User: Which surface of the Bacteroides putative tail fiber protein gp53-like C-terminal domain-containing protein does this 94-residue minibinder cover?

Target: MIQWGYGGGYSGATNYFFSTSFLNTYYSISMCAEYAVTAESVVLCPYINTKATTYFKGGMTYTSGNVVYPTSWKFFWIAIGRWK

Starting binder: GVTVVIRVTKDGVETEEDADDDDPDEKRYAKRFAKQAENSAKQILKQFPNATIDVTLVVRKKGTIITAETEYIIKDGGKELVLHNHVLLDLDDN

Here is the predicted structure of the unmutated complex.
């Protein structure tokens, strides 16, 4: 089973729900920022806080002045795993 | 395919379904995916209690493949956020 989506708009770790559950939490997930280049001093990094069968919890961060900040930056995600 | 339109607010849930064929698998998975989409919209509403969440779900079967696309339009205080997610599964595969 493959699921994919468009996320972001929230600052901080957020639940992004699947259209249907995976069998277990062993599914693979990948995330990519909508735009790779925003400013020379900004690096957009995805993170996952929690994997569940019905959602993942995560979002985007950036680093500025050696500090990591959560961001509402939009991103694409893809999840692949068993459904039965 | 089957199209399901759901509106979720603090006042309740309104659902409308339209099917252009009688495929039993499309109807079964549309019901399942619509329930999950409604539950997802209710979780968004807990975070944004005054929002309106409009969900559009389209479910199609081609051979043994079920596909669905879901769009969430979240309106709160004059701001709008669009989220979407998709699924592809094979009825004959795990």
């Amino acid at each position: 089973m493959i699921q994919w989506g468009y996320g972001g708009g929230y600052s901080g770790a957020t639940n992004y729900f699947f259209s249907t559950s995976f069998l277990n939490t062993y599914y693979s997930i990948s995330m990519c920022a909508e735009y790779a280049v925003t400013a020379e001093s900004v690096v957009l990094c995805p993170y996952i806080n929690t994997k569940a069968t019905t959602y993942f919890k995560g979002g985007m961060t950036y680093t500025s002045g050696n500090v990591v900040y959560p961001t509402s930056w939009k991103f694409f995600w893809i999840a692949i795993g068993r459904w039965k | 395919g089957v199209t399901v339109v759901i509106r979720v607010t603090k006042d309740g849930v309104e659902t409308e379904e339209d099917a252009d064929d009688d495929d039993p698998d499309e109807k079964r998975y549309a019901k399942r995916f619509a329930k999950q989409a409604e539950n997802s919209a209710k979780q968004i509403l807990k975070q944004f209690p005054n929002a309106t969440i409009d969900v559009t779900l389209v479910v199609r079967k081609k051979g043994t493949i079920i596909t669905a696309e879901t769009e969430y339009i979240i309106k709160d205080g004059g701001k709008e956020l669009v989220l979407h997610n998709h699924v592809l599964l094979d009825l004959d595969d795990n």

Model: It covers a sheet edge and the neighboring loops. Binder strand 5 pairs with the backbone of target I2, W4 and Y6, helix 1 lies over target F17 to T20, and the tail meets target W83 and K84. Residues not labelled as the target's belong to the binder. Every structure and outcome here is a computational estimate rather than a measurement.

User: Call the best design so far the reference, beginning with the starting binder. In the first trial, could T70I+H86E cost the binder some of its grip?

Model: Yes, the predicted grip loosens greatly. In the reference, T70 on strand 4 grazes target S19, while H86 on strand 5 pairs with and rests against target W4. The variant cannot be placed reliably, so its contacts are unknown and this trial cannot separate the substitutions.

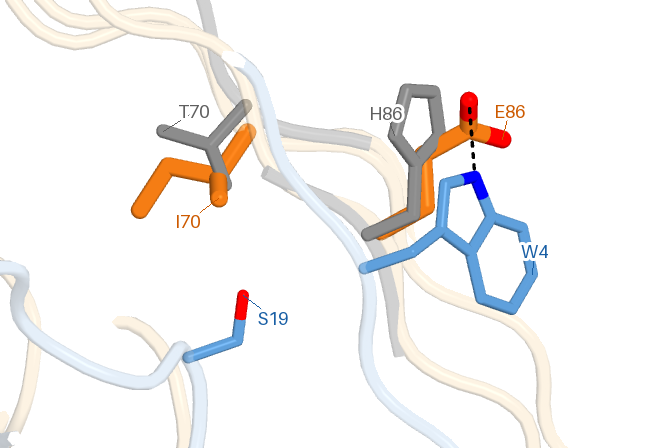
T70I+H86E near target W4 and S19, with old side chains gray, new ones orange and target residues blue. Here and below, any dashes link polar atoms that lie close in one sampled model; a bond that most other predictions lack is treated as absent in the text.

User: Report the expected binding outcome of L91N.

Model: Likely much impaired relative to the reference. In the tail, L91 lies against target W83 and makes a backbone hydrogen bond to target K84. Asparagine only brushes both, and N94 loses its backbone pairing with target W83. A small polar group seems a poor anchor on this tryptophan.

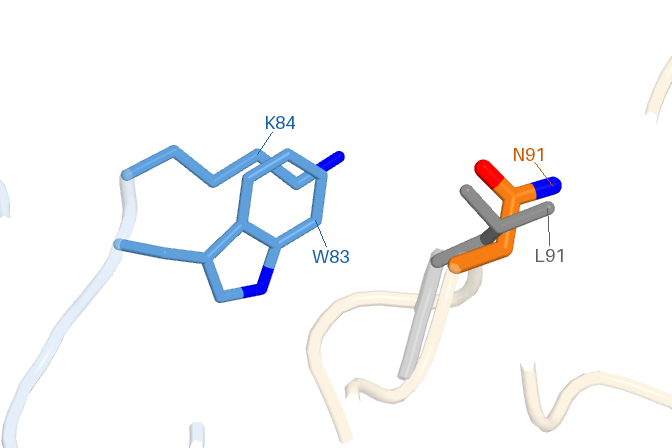
L91N beside target W83 and K84.

User: Claim: F33Q+H84V binds better than the reference. Agree or disagree?

Model: Disagree; it is predicted to bind far worse. On helix 1, Q33 keeps phenylalanine's contact with target T20 and adds hydrogen bonds to the backbone of target S19 and T20. On strand 5, V84 still pairs with target Y6 but loses histidine's packing there. Amid other gains and losses, Y29 leaves target W83 and F48 leaves target Y10. Lost packing may outweigh the new bonds, though neither substitution is isolated.

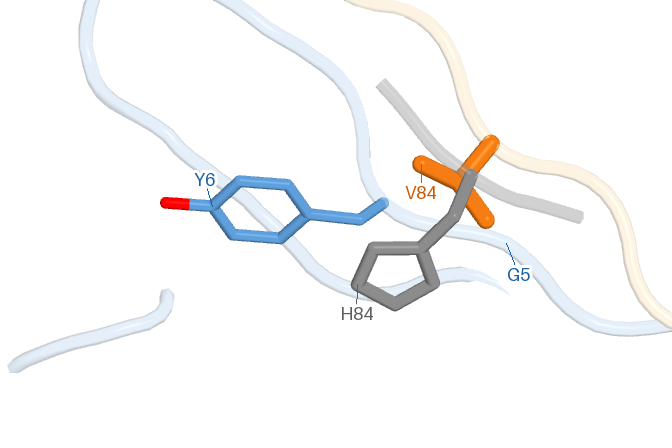
H84V beside target G5 and Y6.

User: Does F33L+Q36D weaken the interaction?

Model: Yes, the modelled interaction weakens sharply. These helix positions originally meet one stretch: F33 touches target T20, while Q36 touches target S19 and hydrogen-bonds to the backbone of target F18. No dependable arrangement emerges for the variant, leaving the cause open.

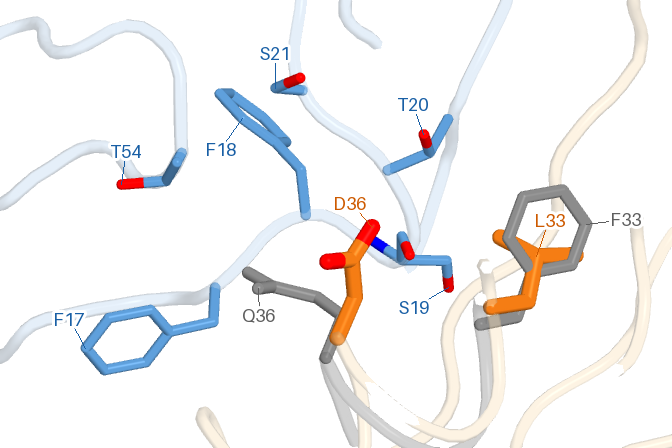
F33L+Q36D near target F18, S19 and T20.

User: Could L88K loosen the binder's hold?

Model: Yes, the computed hold loosens. Lysine keeps this strand position's pairing with target I2 and packing on target W4, and adds packing on target I2. Farther along, however, V82 loses its bond to target K74 and L83 leaves target G7. A charge here may unsettle the strand.

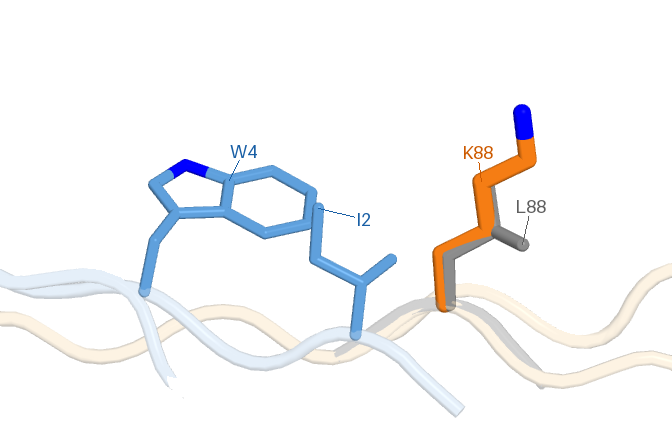
L88K beside target I2 and W4.

User: What is the expected outcome of L91F?

Model: Binding is likely impaired. Phenylalanine preserves leucine's contacts with target W83 and K84, but elsewhere hydrogen bonds to target F18 and K74 disappear, as does the contact of L81 with target G9. The penalty is smaller than with asparagine, suggesting that both nonpolar character and size matter.

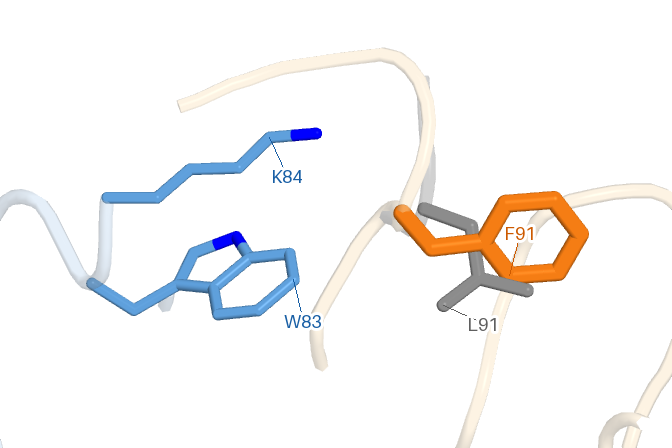
L91F beside target W83 and K84.

User: Claim: F48L+V87Y is a better binder than the reference. Agree?

Model: Disagree; predicted binding is far worse. Loop residue F48 normally meets target Y10, and V87 on strand 5 nestles among target M1, Q3 and S19. Tyrosine might crowd that space, but without a trustworthy model of the complex or separate trials, neither substitution can be blamed.

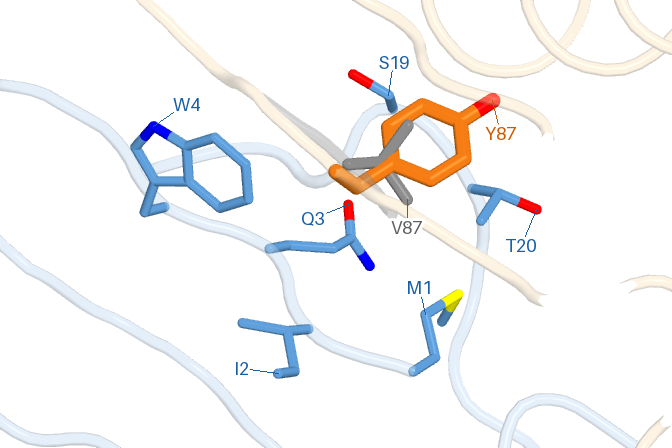
V87Y among target M1, Q3 and S19.

User: Does H86E alone weaken the interaction?

Model: Yes, it is predicted to. Glutamate retains the pairing and packing with target W4 and adds a hydrogen bond to it. Yet F48 and L81 both leave target Y10, and Q36 loses its bond to target F18. The local gain apparently fails to offset those distant losses.

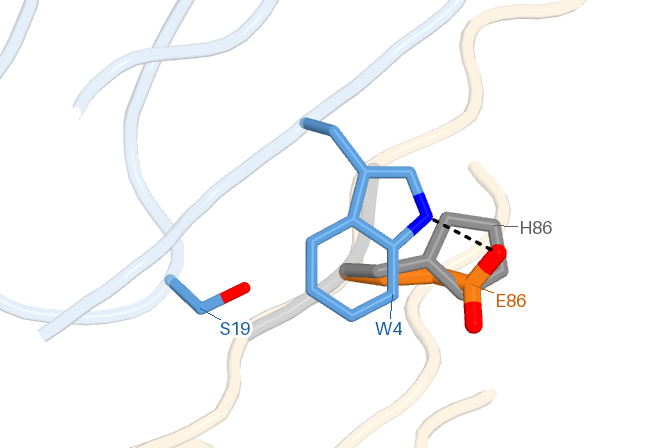
H86E near target W4 and S19.

User: Could L83I cost the binder some grip?

Model: Yes, the modelled grip loosens. L83 on strand 5 lies over target G7, whereas isoleucine merely skims target Y6. Neighbors L81 and V82 also lose contacts with target G9 and K74, respectively. Branching closer to the backbone may keep isoleucine from filling the space over the glycine.

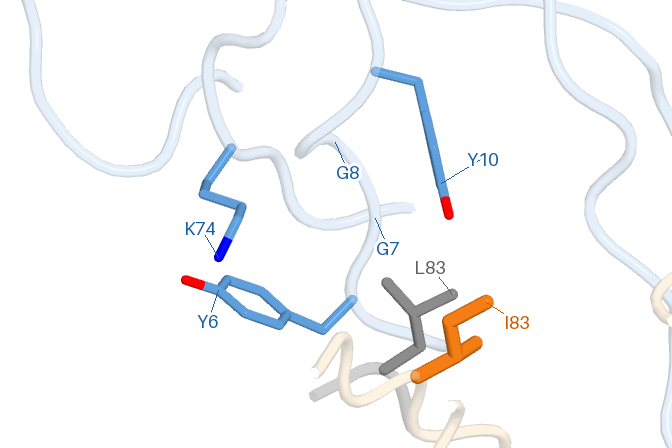
L83I near target Y6, G7 and K74.

User: Report the expected outcome of T70I alone.

Model: Binding is likely severely impaired. Isoleucine presses on target S19, which threonine hardly reaches, and Q36 loses its bond to target F18. Extra bulk or the missing hydroxyl may be responsible, although the contacts scarcely explain so large a drop.

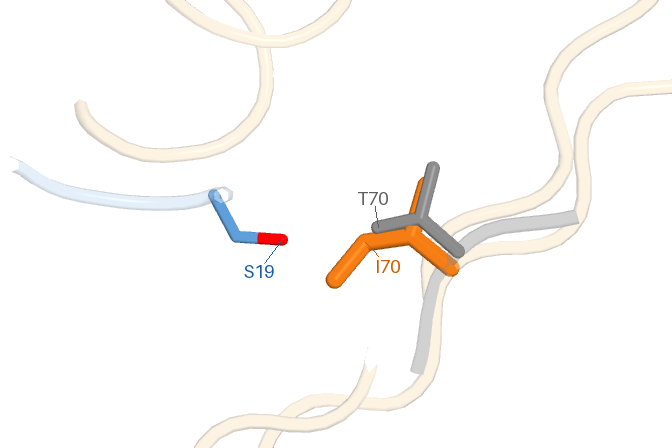
T70I beside target S19.

User: Claim: F48W+V82S improves on the reference. Agree or disagree?

Model: Disagree; predicted binding is about equal, so the reference stays. Tryptophan rests on target Y10 as phenylalanine does. Position 82 bonds to target K74 through its backbone, which serine can supply as readily as valine.

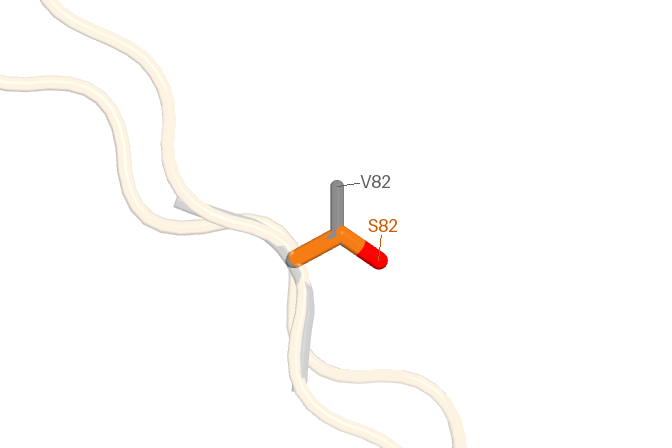
V82S, with no target residue close enough to draw.

User: Does Q36H weaken the interaction?

Model: Yes, the computed interaction weakens. Histidine lies against target S19, T20 and S21 but gives up glutamine's hydrogen bond to the backbone of target F18. The rigid ring may be unable to aim a donor at that backbone.

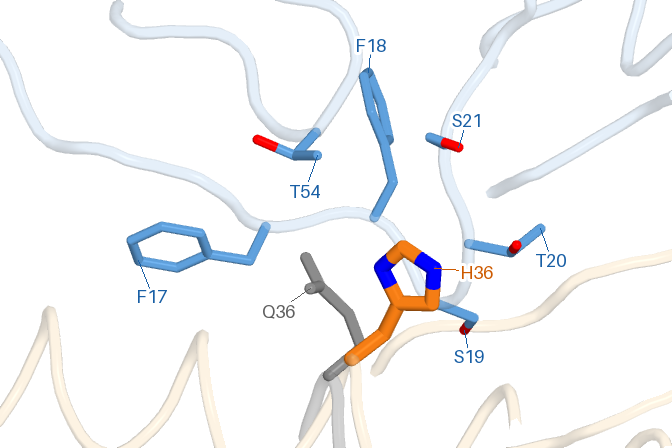
Q36H near target F18, S19, T20 and S21.

User: Could L81Y+V82N loosen the grip?

Model: Yes, the predicted grip slackens. L81 on strand 5 fits against target G9, Y10 and K74, but tyrosine only grazes target G9. N82 lacks valine's backbone bond to target K74. Although N94 gains contact with target R82, the start of the strand seems to disengage, through either substitution or both.

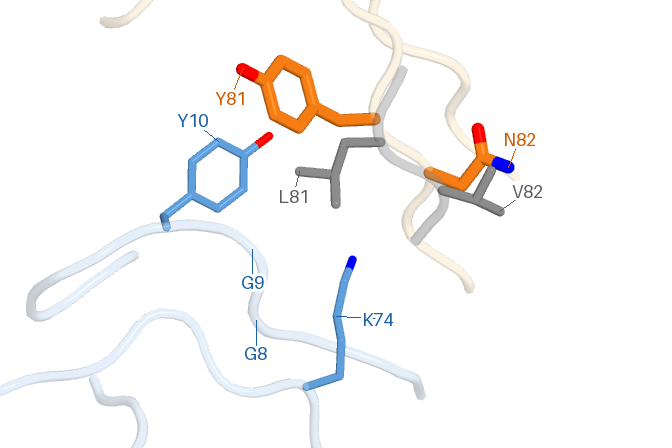
L81Y+V82N near target G9, Y10 and K74.

User: How is S40A expected to compare with the reference?

Model: Binding is likely improved, and S40A joins the reference. Both serine and alanine sit against target F17 from helix 1. The contacts are unchanged, but alanine favors helices, and its methyl group plausibly suits an aromatic ring better than a hydroxyl does.

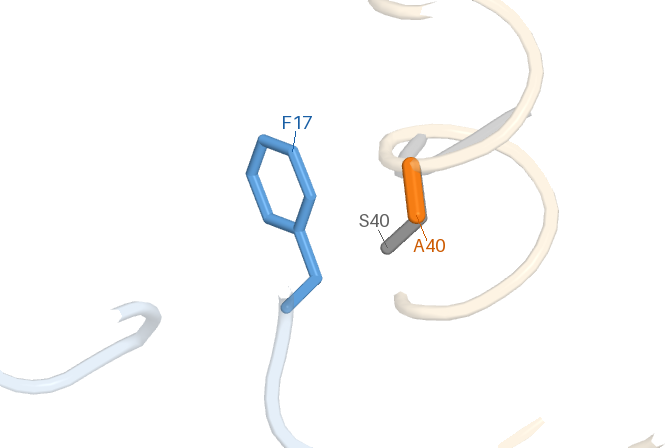
S40A beside target F17.

User: Claim: adding H84L makes a better binder. Agree or disagree?

Model: Agree, it is predicted to bind better, and H84L is carried forward. Leucine keeps both pairing and packing with target Y6, although N85 loses a hydrogen bond to target S19 and contact with target W77. Leucine may offer the ring a more hydrophobic partner than histidine, with reach that the earlier valine lacks.

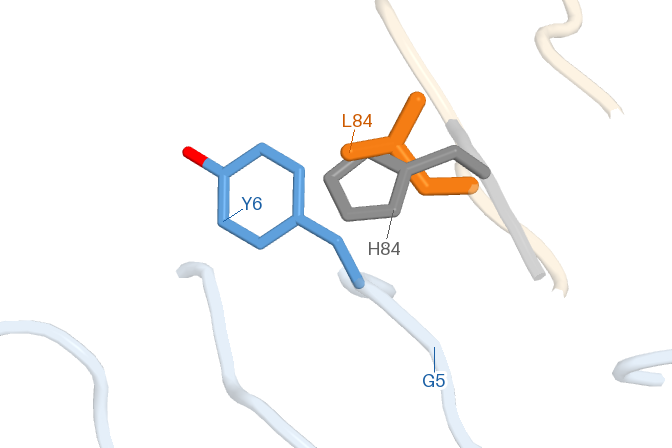
H84L beside target G5 and Y6.

User: Does L89N weaken the interaction?

Model: Yes, the modelled interaction weakens greatly. Like leucine, asparagine at this strand position touches target M1 and W83. It even hydrogen-bonds to the latter, but Y29 loses its contact with that ring. A polar amide probably disrupts a hydrophobic cluster.

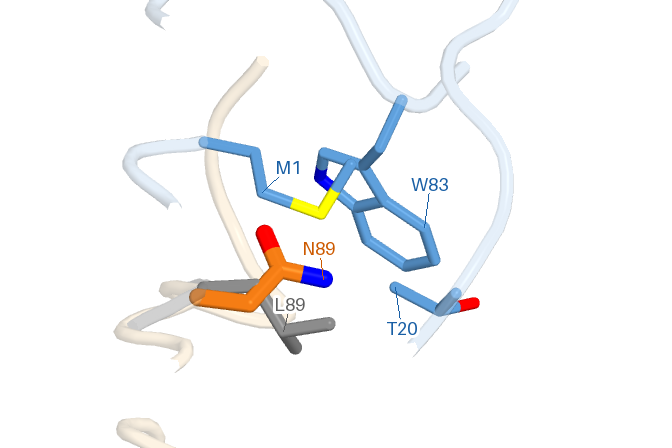
L89N near target M1, T20 and W83.

User: Could Q36N cost the binder some grip?

Model: No, the predicted grip stays much as before, and the reference keeps Q36. Glutamine here bonds to the backbone of target F18 and T54, while asparagine bonds to that of target S19. Together with the histidine result, this suggests that a bond to nearby backbone matters more than the exact partner.

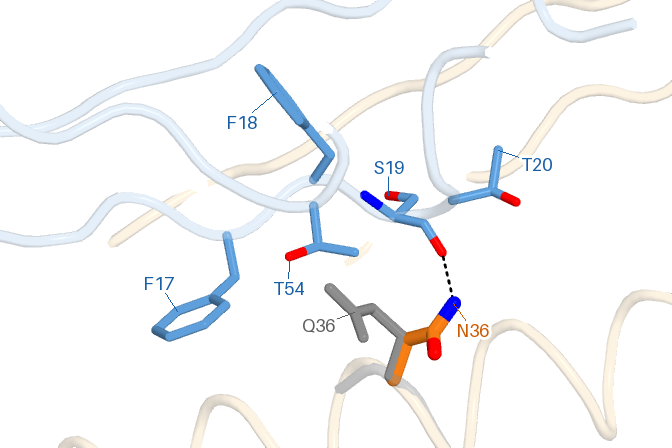
Q36N near target F18, S19 and T54.

User: Report the expected outcome of L88D+D93Q.

Model: Likely impaired relative to the reference. D88 keeps the contacts with target I2 and W4, and Q93 in the tail keeps its backbone bond to target W83, but Y29 leaves that tryptophan. Charge beside target W4 may be unfavorable, as L88K also suggests, though D93Q could contribute.

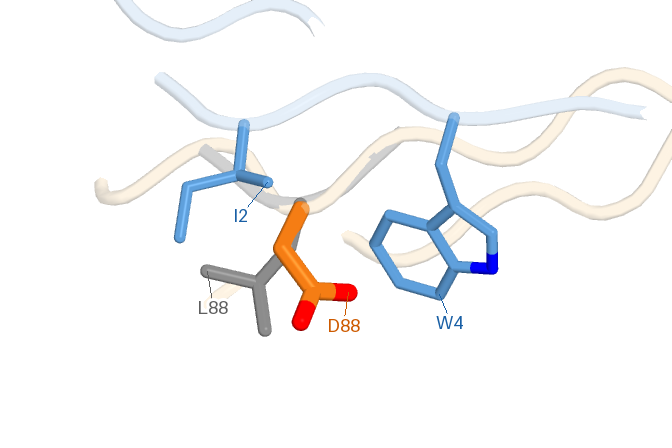
L88D beside target I2 and W4.

User: Claim: F48H+L81V binds better than the reference. Agree or disagree?

Model: Agree, computed binding improves, and both substitutions enter the reference. H48 maintains contact with target Y10, while V81 keeps target G9 and Y10 but no longer rests on target K74. Binder I74 now meets target Y10, L83 reaches target Y16, and K79 hydrogen-bonds to the backbone of target G9. Smaller side chains may let this region settle closer, though neither earns the credit alone.

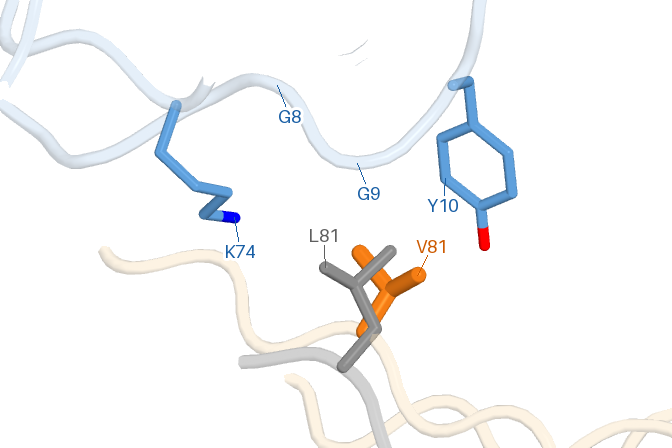
L81V near target G9, Y10 and K74.

User: Which design is best overall, and what does this target want?

Model: The best carries S40A+F48H+L81V+H84L. It is predicted to bind far better than the start, with a confidently modelled interface.

Final binder: GVTVVIRVTKDGVETEEDADDDDPDEKRYAKRFAKQAENAAKQILKQHPNATIDVTLVVRKKGTIITAETEYIIKDGGKEVVLLNHVLLDLDDN

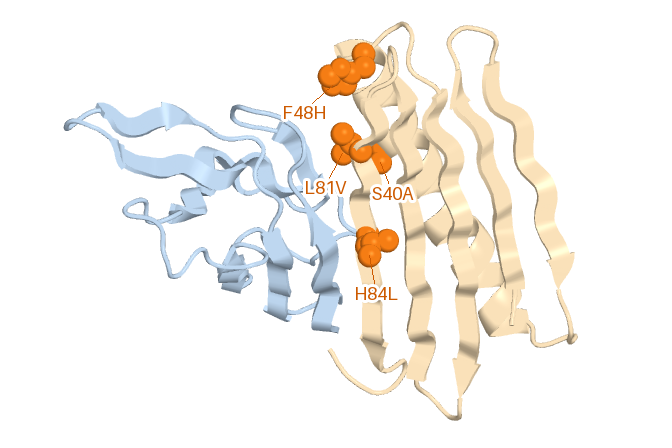
The final complex, with the target pale blue, the binder pale orange and the S40A+F48H+L81V+H84L side chains as orange spheres.

The predictions favor a strand that extends the target's sheet, with positions 84, 86 and 88 pairing with target Y6, W4 and I2. Side chains appear to matter even when that pairing survives: leucine is preferred at 84 and 88, and histidine over glutamate at 86. Leucine also suits position 83 over target G7, and positions 89 and 91 against target W83.

On the helix, they favor alanine at 40 against target F17, and an amide at 36 that can bond to target backbone. Around target Y10, they favor a ring at 48, with histidine plus valine at 81 the best combination tried.

They disfavor asparagine at 89 or 91, phenylalanine at 91, isoleucine at 70 or 83, histidine at 36, and probably charge at 88. In these models, extra hydrogen bonds do not rescue variants that lose packing on the target's aromatic rings.